# Shaping a minibinder for a Gimesia carboxypeptidase regulatory-like domain

Target sequence: MKLQTCLMLILYSAAVIGLGGCNNQSTFERTQVEGVVTLNGNPVEQGVITFIPAGKGASAGAKIESGKFAIPKETGPSPGEYKVEIDSSIPTGKQILDTDGETMVTEYENGIPPRFNRQTELTVTLKEGNNQQLFDLETK

Starting binder: EFVIEEFKRLLKKDGFKVIKDKDGNLILKPIENDNFIKANLLLQEILKEYGEEKILEIVKEVQ

This is the structural model for those sequences.
């Protein structure tokens, strides 16, 4: 092997390492996610939306207010595939015993069907940058 | 374990209350608090990993 060829390979490797030269964009950047949630065509007035990673990672979430939600980039999820849970806590108008068995508290119900909350069938793929999502939910 | 300790901290410091909904699921009482989303995420994680009895144990310990 020629000395010139070996030297060229060594310099090439050193140059790549020395530059830290990744124009390969690592996607460790957080995403911004925003969108709209409706149930049977009506905005979900209040609730919580949660993005649960299909793989490793941390969940992210936001309040739903007047049918809208937003997760700012600073706390947003990484790009990837997510399950989506959508919950709305609605007072039933009843009082029930608290978990301590002594105190009366307001009873709440989830206004969202289980297939969009704890047994969610919703999935999304979040990409780098801004993600706009529309969740048109139906009870049927 | 970090999930459990952080949840305990939020219950104590921010005064979150765990209640049952109509279907018997354990939830956080809806309140206006900047840490509500974080507390709710931790609650759901503990429920998935350890079940409802662990939540009741934590609530009893924090009281």

The target is a carboxypeptidase regulatory-like domain-containing protein from Gimesia, possibly just one domain of it. The site lies mostly on strands, where nonpolar or small residues (V48, T50, I52, A60, G61, A62) sit alongside charged ones (K63, E85, D87). The 63-residue binder lays its second helix on this surface, while its strands and loops reach target D98, E107, Y108, E109 and R118.

All structures and effects described here come from computational prediction, with no binding measured. Each variant is made from the best design so far and compared with it.

## The second helix

Problem: Binder K48 only grazes target I52. What does K to R at position 48 do?

Solution: The mutation is predicted to be very helpful and is carried forward. R48 rests against target I52 and hydrogen bonds to S59, while binder F36 gains contact with target K63. Arginine's broad guanidinium group probably suits a spot that offers both a packing surface and a polar partner.

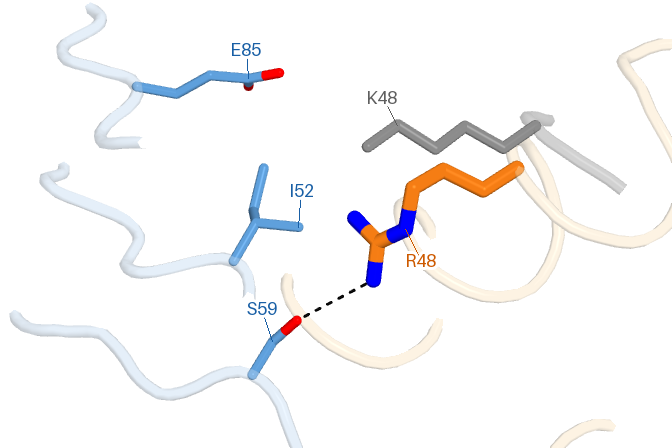
K to R at position 48 near target I52, S59 and E85, with the old side chain gray, the new one orange and target residues blue. In every panel, a dashed line is a polar contact in that particular model; the text counts only contacts that most of the models share.

Problem: Binder I37 nestles against target V48, G61, A62 and K63. How does I to Q at position 37 fare?

Solution: It is predicted to be very harmful. No reliable pose emerges, perhaps because a polar amide is a poor match for this largely nonpolar patch.

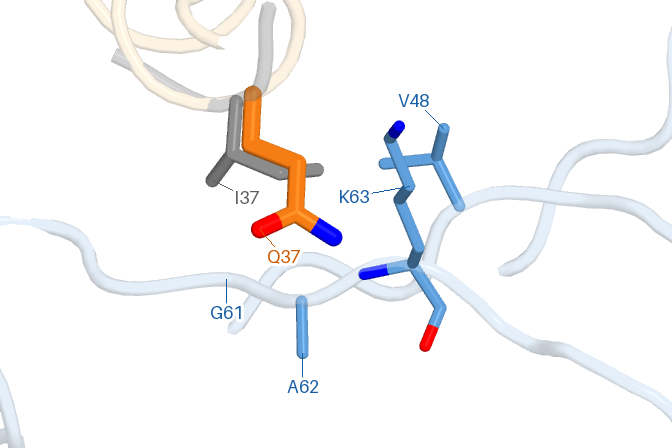
I to Q at position 37, overlaid on the earlier pose beside target V48, G61, A62 and K63.

Problem: What about I to A at position 37, against the same patch?

Solution: The prediction is a strongly harmful effect, with no dependable placement of the binder. Alanine is nonpolar but probably gives up packing that this design needs.

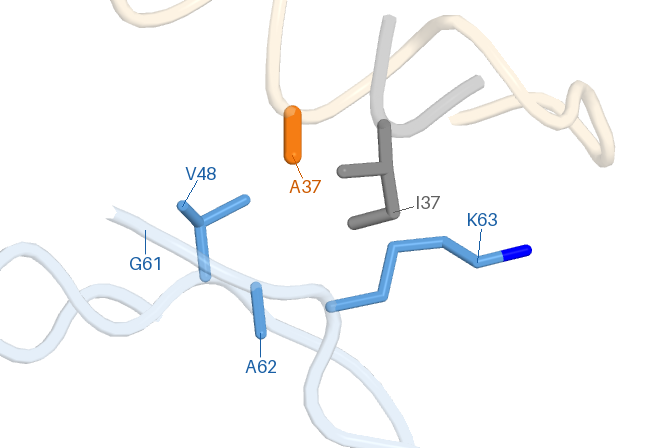
I to A at position 37, with target V48, G61, A62 and K63.

## The strands, loops and neighbouring helices

Problem: Binder V18, in the first strand, brushes target D98 and T99. What follows from V to S at position 18?

Solution: This is predicted to be very harmful, and the pose becomes uncertain. Such light contacts explain little, though valine's preference for strands may support the binder's fold.

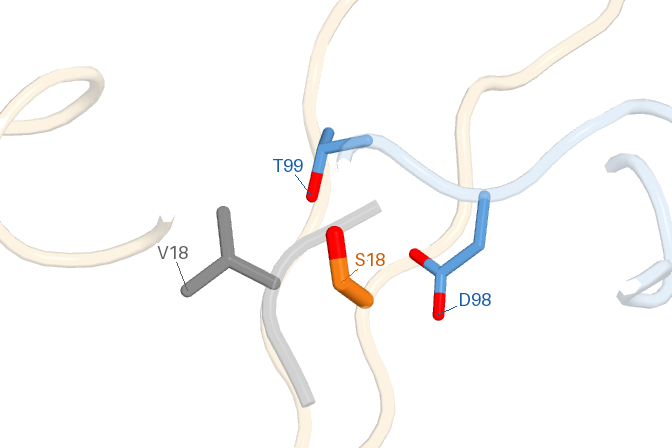
V to S at position 18, overlaid on the earlier pose near target D98 and T99.

Problem: Binder N25, in the second strand, lies against target R118, and binder loop residue I31 grazes target K63. What happens with N to W at position 25 and I to D at position 31?

Solution: Together they are predicted to be highly harmful, leaving no trustworthy pose. Either the added bulk or the new charge could be responsible.

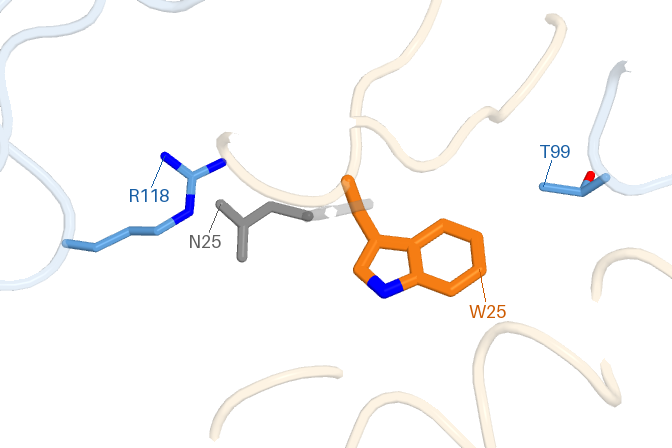
N to W at position 25, overlaid on the earlier pose near target T99 and R118.

Problem: The binder's terminal Q63 just reaches target D100. What does Q to R at position 63 bring?

Solution: It is predicted to be harmless, with no clear gain, so glutamine stays. R63 settles against target D100, but a contact at a potentially mobile chain end may be worth little.

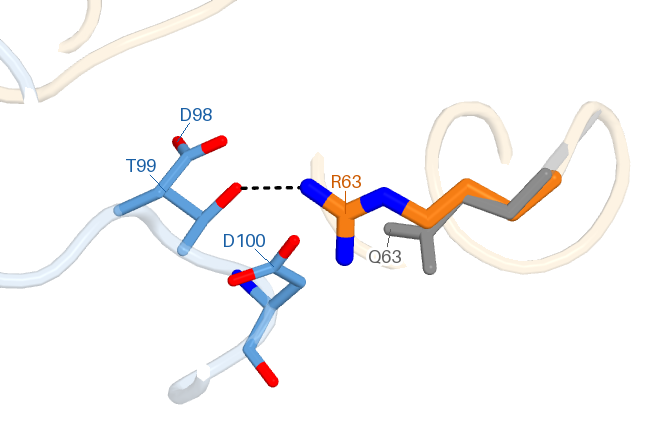
Q to R at position 63, with target D98, T99 and D100.

Problem: Binder V18 skims target D98 and T99, while L41 in the second helix covers target S59 and A60. How do V to L at position 18 and L to V at position 41 fare?

Solution: The pair is predicted to be harmful. L18 keeps the same faint contacts, V41 loses target A60, and binder F36 leaves target K63. Binder K17 gains packing with target D98, and binder Q44 and E45 hydrogen bond to target R118 and the S59 backbone, respectively. The lost packing may outweigh these gains, but neither mutation is isolated.

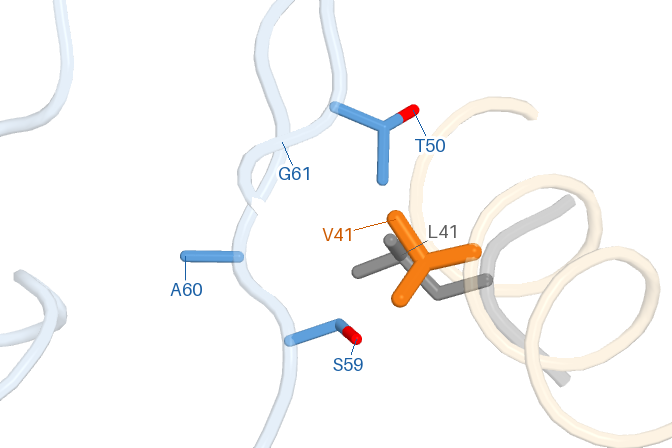
L to V at position 41, with target T50, S59, A60 and G61.

Problem: Binder loop residues N33 and Q63 lightly touch target K63 and D100, respectively. What comes of N to Y at position 33 with Q to Y at position 63?

Solution: A very harmful effect is predicted, and the binder finds no convincing placement. The slight original contacts do not explain why.

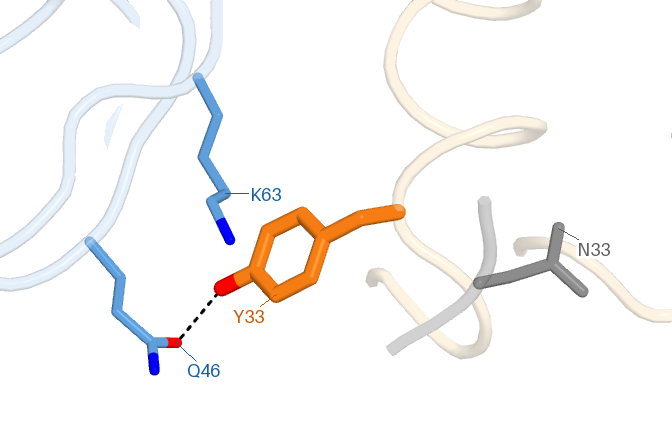
N to Y at position 33, with target Q46 and K63.

Problem: Binder N33 grazes target K63, and L56 in the third helix has no lasting target contact. What about N to L at position 33 with L to F at position 56?

Solution: This variant is predicted to be strongly harmful, with an unresolved pose. Losing asparagine could alter the loop, or phenylalanine could crowd the binder's own fold.

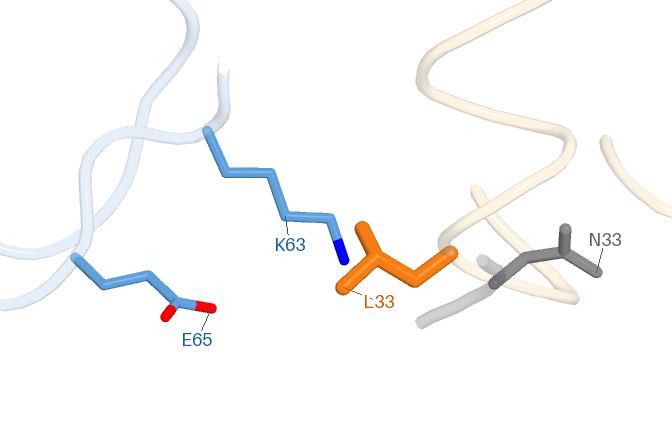
N to L at position 33, overlaid on the earlier pose near target K63 and E65.

Problem: Binder V18 brushes target D98 and T99, while binder loop residue K29 makes no consistent target contact. What do V to S at position 18 and K to L at position 29 do?

Solution: They are predicted to be very harmful and give no reliable pose. Serine alone has that effect, and L29 does not rescue it.

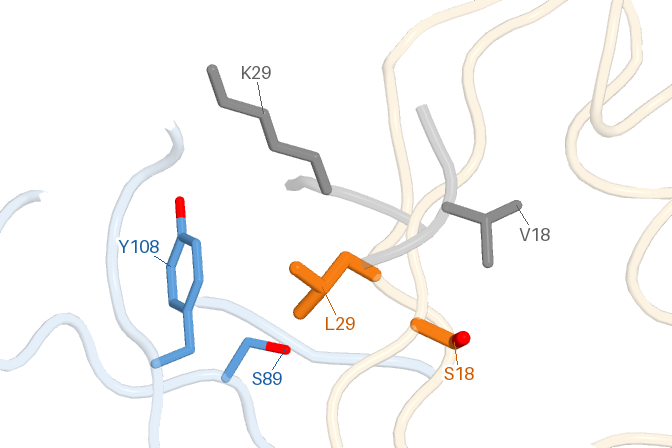
K to L at position 29 and V to S at position 18, with target S89 and Y108.

Problem: Binder I27, in the second strand, skims target S89, Y108 and R118. How does I to A at position 27 turn out?

Solution: The mutation is predicted to be highly harmful, leaving the complex poorly defined. Isoleucine may brace the binder's strands, a role its faint target contacts would not reveal.

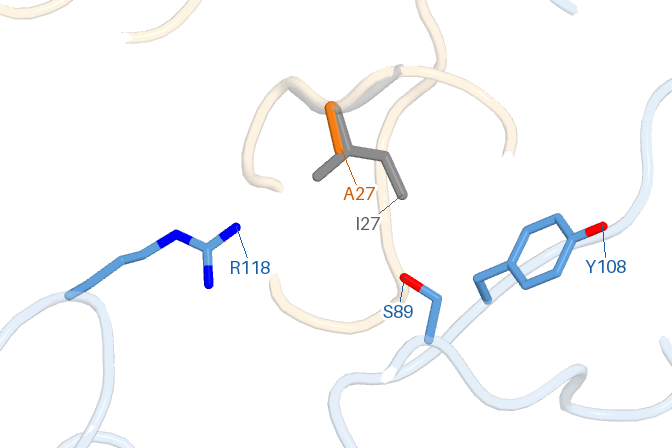
I to A at position 27, overlaid on the earlier pose near target S89, Y108 and R118.

## The second helix and the loop before it

Problem: In the best design so far, binder E32 grazes target K63 and binder F36 leans on it. What follows from E to H at position 32 and F to W at position 36?

Solution: The combination is predicted to be very harmful, with no dependable pose. Removing a negative charge near lysine or enlarging the ring could each contribute.

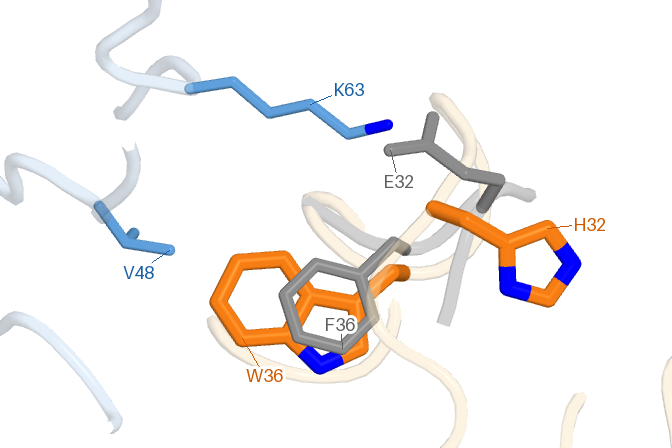
E to H at position 32 and F to W at position 36, overlaid on the earlier pose near target V48 and K63.

Problem: Binder I37 sits on target V48, G61, A62 and K63. What does I to F at position 37 do?

Solution: Phenylalanine is predicted to be strongly harmful, and the placement is uncertain. Its rigid ring may not fit, suggesting that shape matters here as well as nonpolar character.

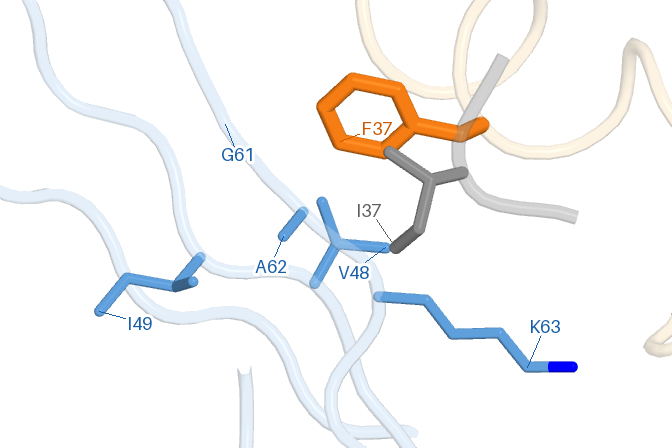
I to F at position 37, with target V48, I49, G61, A62 and K63.

Problem: Binder I37 covers that patch, while Q44, two helical turns along, just reaches target E85. How does I to A at position 37 fare with Q to K at position 44?

Solution: The pair is predicted to be very helpful, and both mutations join R48 in the best design so far. A37 retains only target A62, but K44 lies along target T50 and forms salt bridges with E85 and D87. Binder F36 moves from target K63 to V48. Since alanine alone is very harmful, lysine appears to drive the gain, probably by matching the acidic pair. Whether it would do better beside I37 is untested.

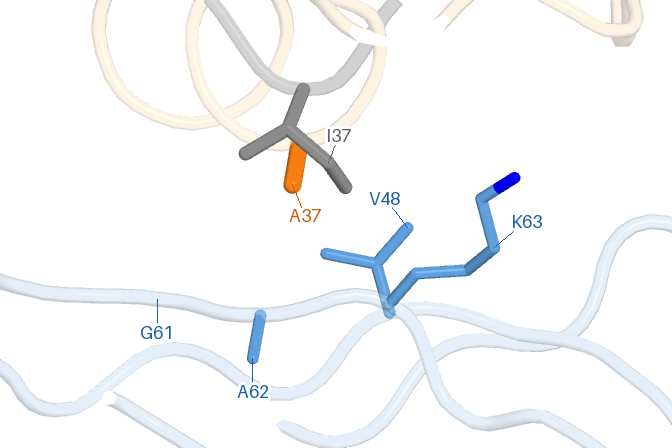
I to A at position 37, with target V48, G61, A62 and K63.

Problem: Binder E32 now forms a salt bridge with target K63. What is the effect of E to M at position 32?

Solution: It is predicted to be harmful, so glutamate stays. M32 still contacts target K63, and binder N33 gains a backbone hydrogen bond with that residue, but these apparently cannot replace the charge pairing.

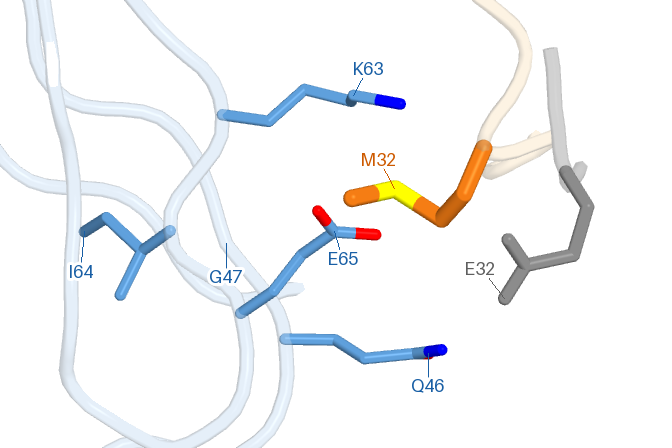
E to M at position 32, with target Q46, G47, K63, I64 and E65.

## Polar contacts across the site

Problem: Binder N25 rests against target R118 and now hydrogen bonds to it. What does N to F at position 25 change?

Solution: The swap is predicted to be harmless but no better, and is not kept. F25 lies against target R118 without the hydrogen bond, so aromatic contact with arginine may be a roughly even trade.

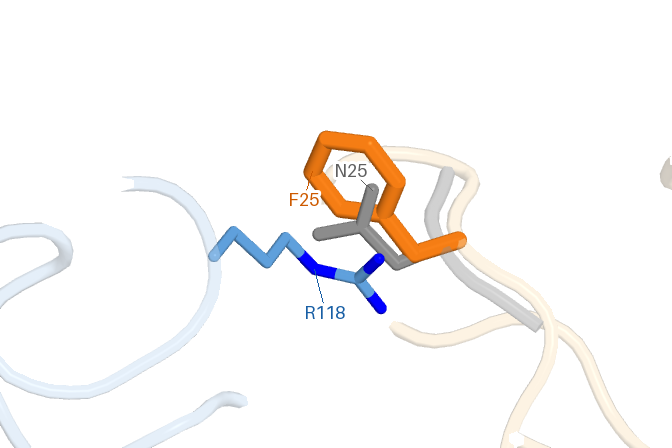
N to F at position 25, with target R118.

Problem: Binder F36 contacts target V48, and binder K44 engages target T50, E85 and D87. What happens with F to V at position 36 and K to G at position 44?

Solution: The predicted effect is very harmful, and no credible pose remains. Glycine cannot make the salt bridges and may loosen the helix, while valine offers less packing surface. Their shares of the damage cannot be separated.

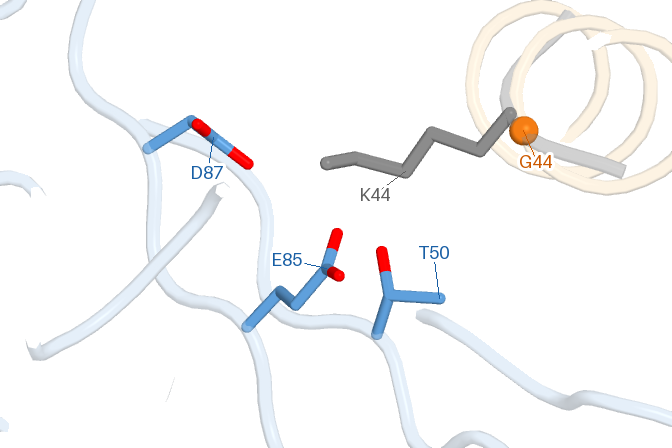
K to G at position 44, overlaid on the earlier pose near target T50, E85 and D87.

Problem: Binder R48 leans on target I52 and hydrogen bonds to S59. How does R to Y at position 48 fare?

Solution: Tyrosine is predicted to be highly harmful. The binder shifts, placing Y48 on target V48, A60, G61 and A62 and separating binder P30 from target Y108. The ring may favor that nonpolar patch at the expense of the wider fit.

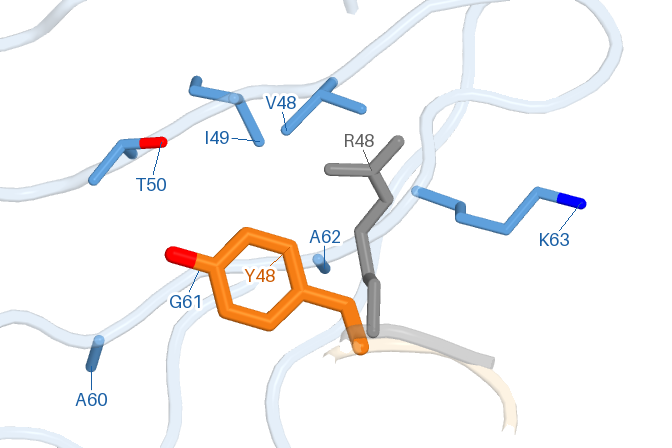
R to Y at position 48, with the old binder overlaid on the new pose near target V48, T50, A60, G61 and A62.

Problem: Binder loop residue K22 lies against target E107 and E109, with a salt bridge to E109 and a backbone-to-backbone hydrogen bond to Y108. What does K to R at position 22 do?

Solution: It is predicted to be neutral, and lysine stays. Arginine keeps the same contacts, so either long, positive side chain seems to serve.

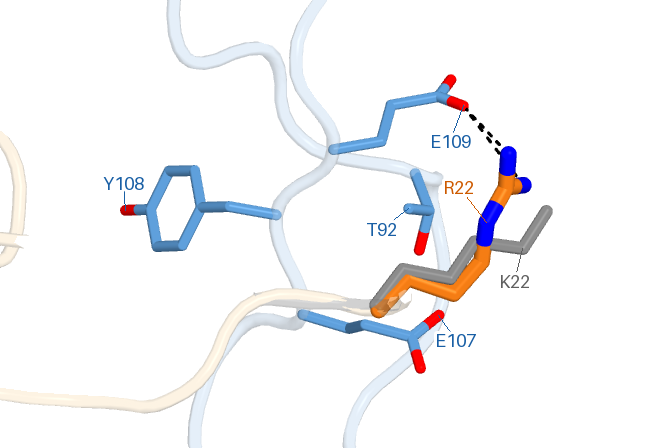
K to R at position 22, with target T92, E107, Y108 and E109.

## The whole interface

The best design overall combines I to A at position 37, Q to K at position 44 and K to R at position 48. It is predicted to be far better than the start, with a confidently modelled interface.

Final binder: EFVIEEFKRLLKKDGFKVIKDKDGNLILKPIENDNFAKANLLLKEILREYGEEKILEIVKEVQ

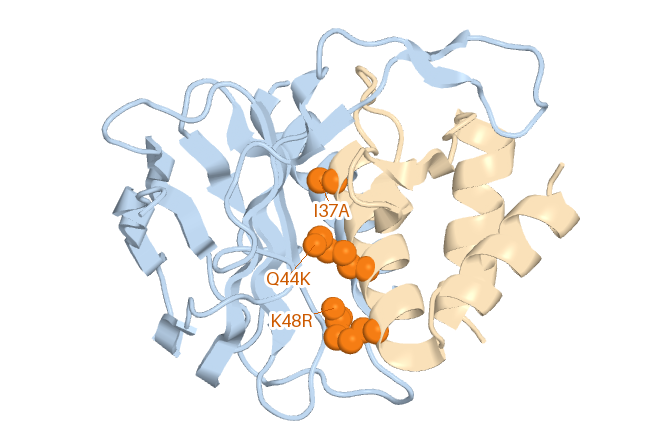
The final complex, with the target pale blue, the binder pale orange and side chains that differ from the start as orange spheres.

The predictions favor a helix that combines positive charge with nonpolar packing. Binder position 44 is best served by lysine facing target E85 and D87, and position 48 by arginine against target I52 and S59. Binder F36 and N40 cover target V48, and binder L41 covers target S59 and A60. Position 37 suits an aliphatic side chain, with alanine succeeding only alongside K44.

Around the helix, they favor glutamate at binder position 32 for target K63, lysine or arginine at 22 for target E109, and asparagine or phenylalanine at 25 for target R118. The modelled interface also pairs binder K17 with target D98 and sets binder I19 and P30 against target Y108.

They argue against glutamine or phenylalanine at binder position 37, tyrosine at 48 and methionine at 32. They also disfavor trimming the binder's strand residues V18 and I27, however little these touch the target.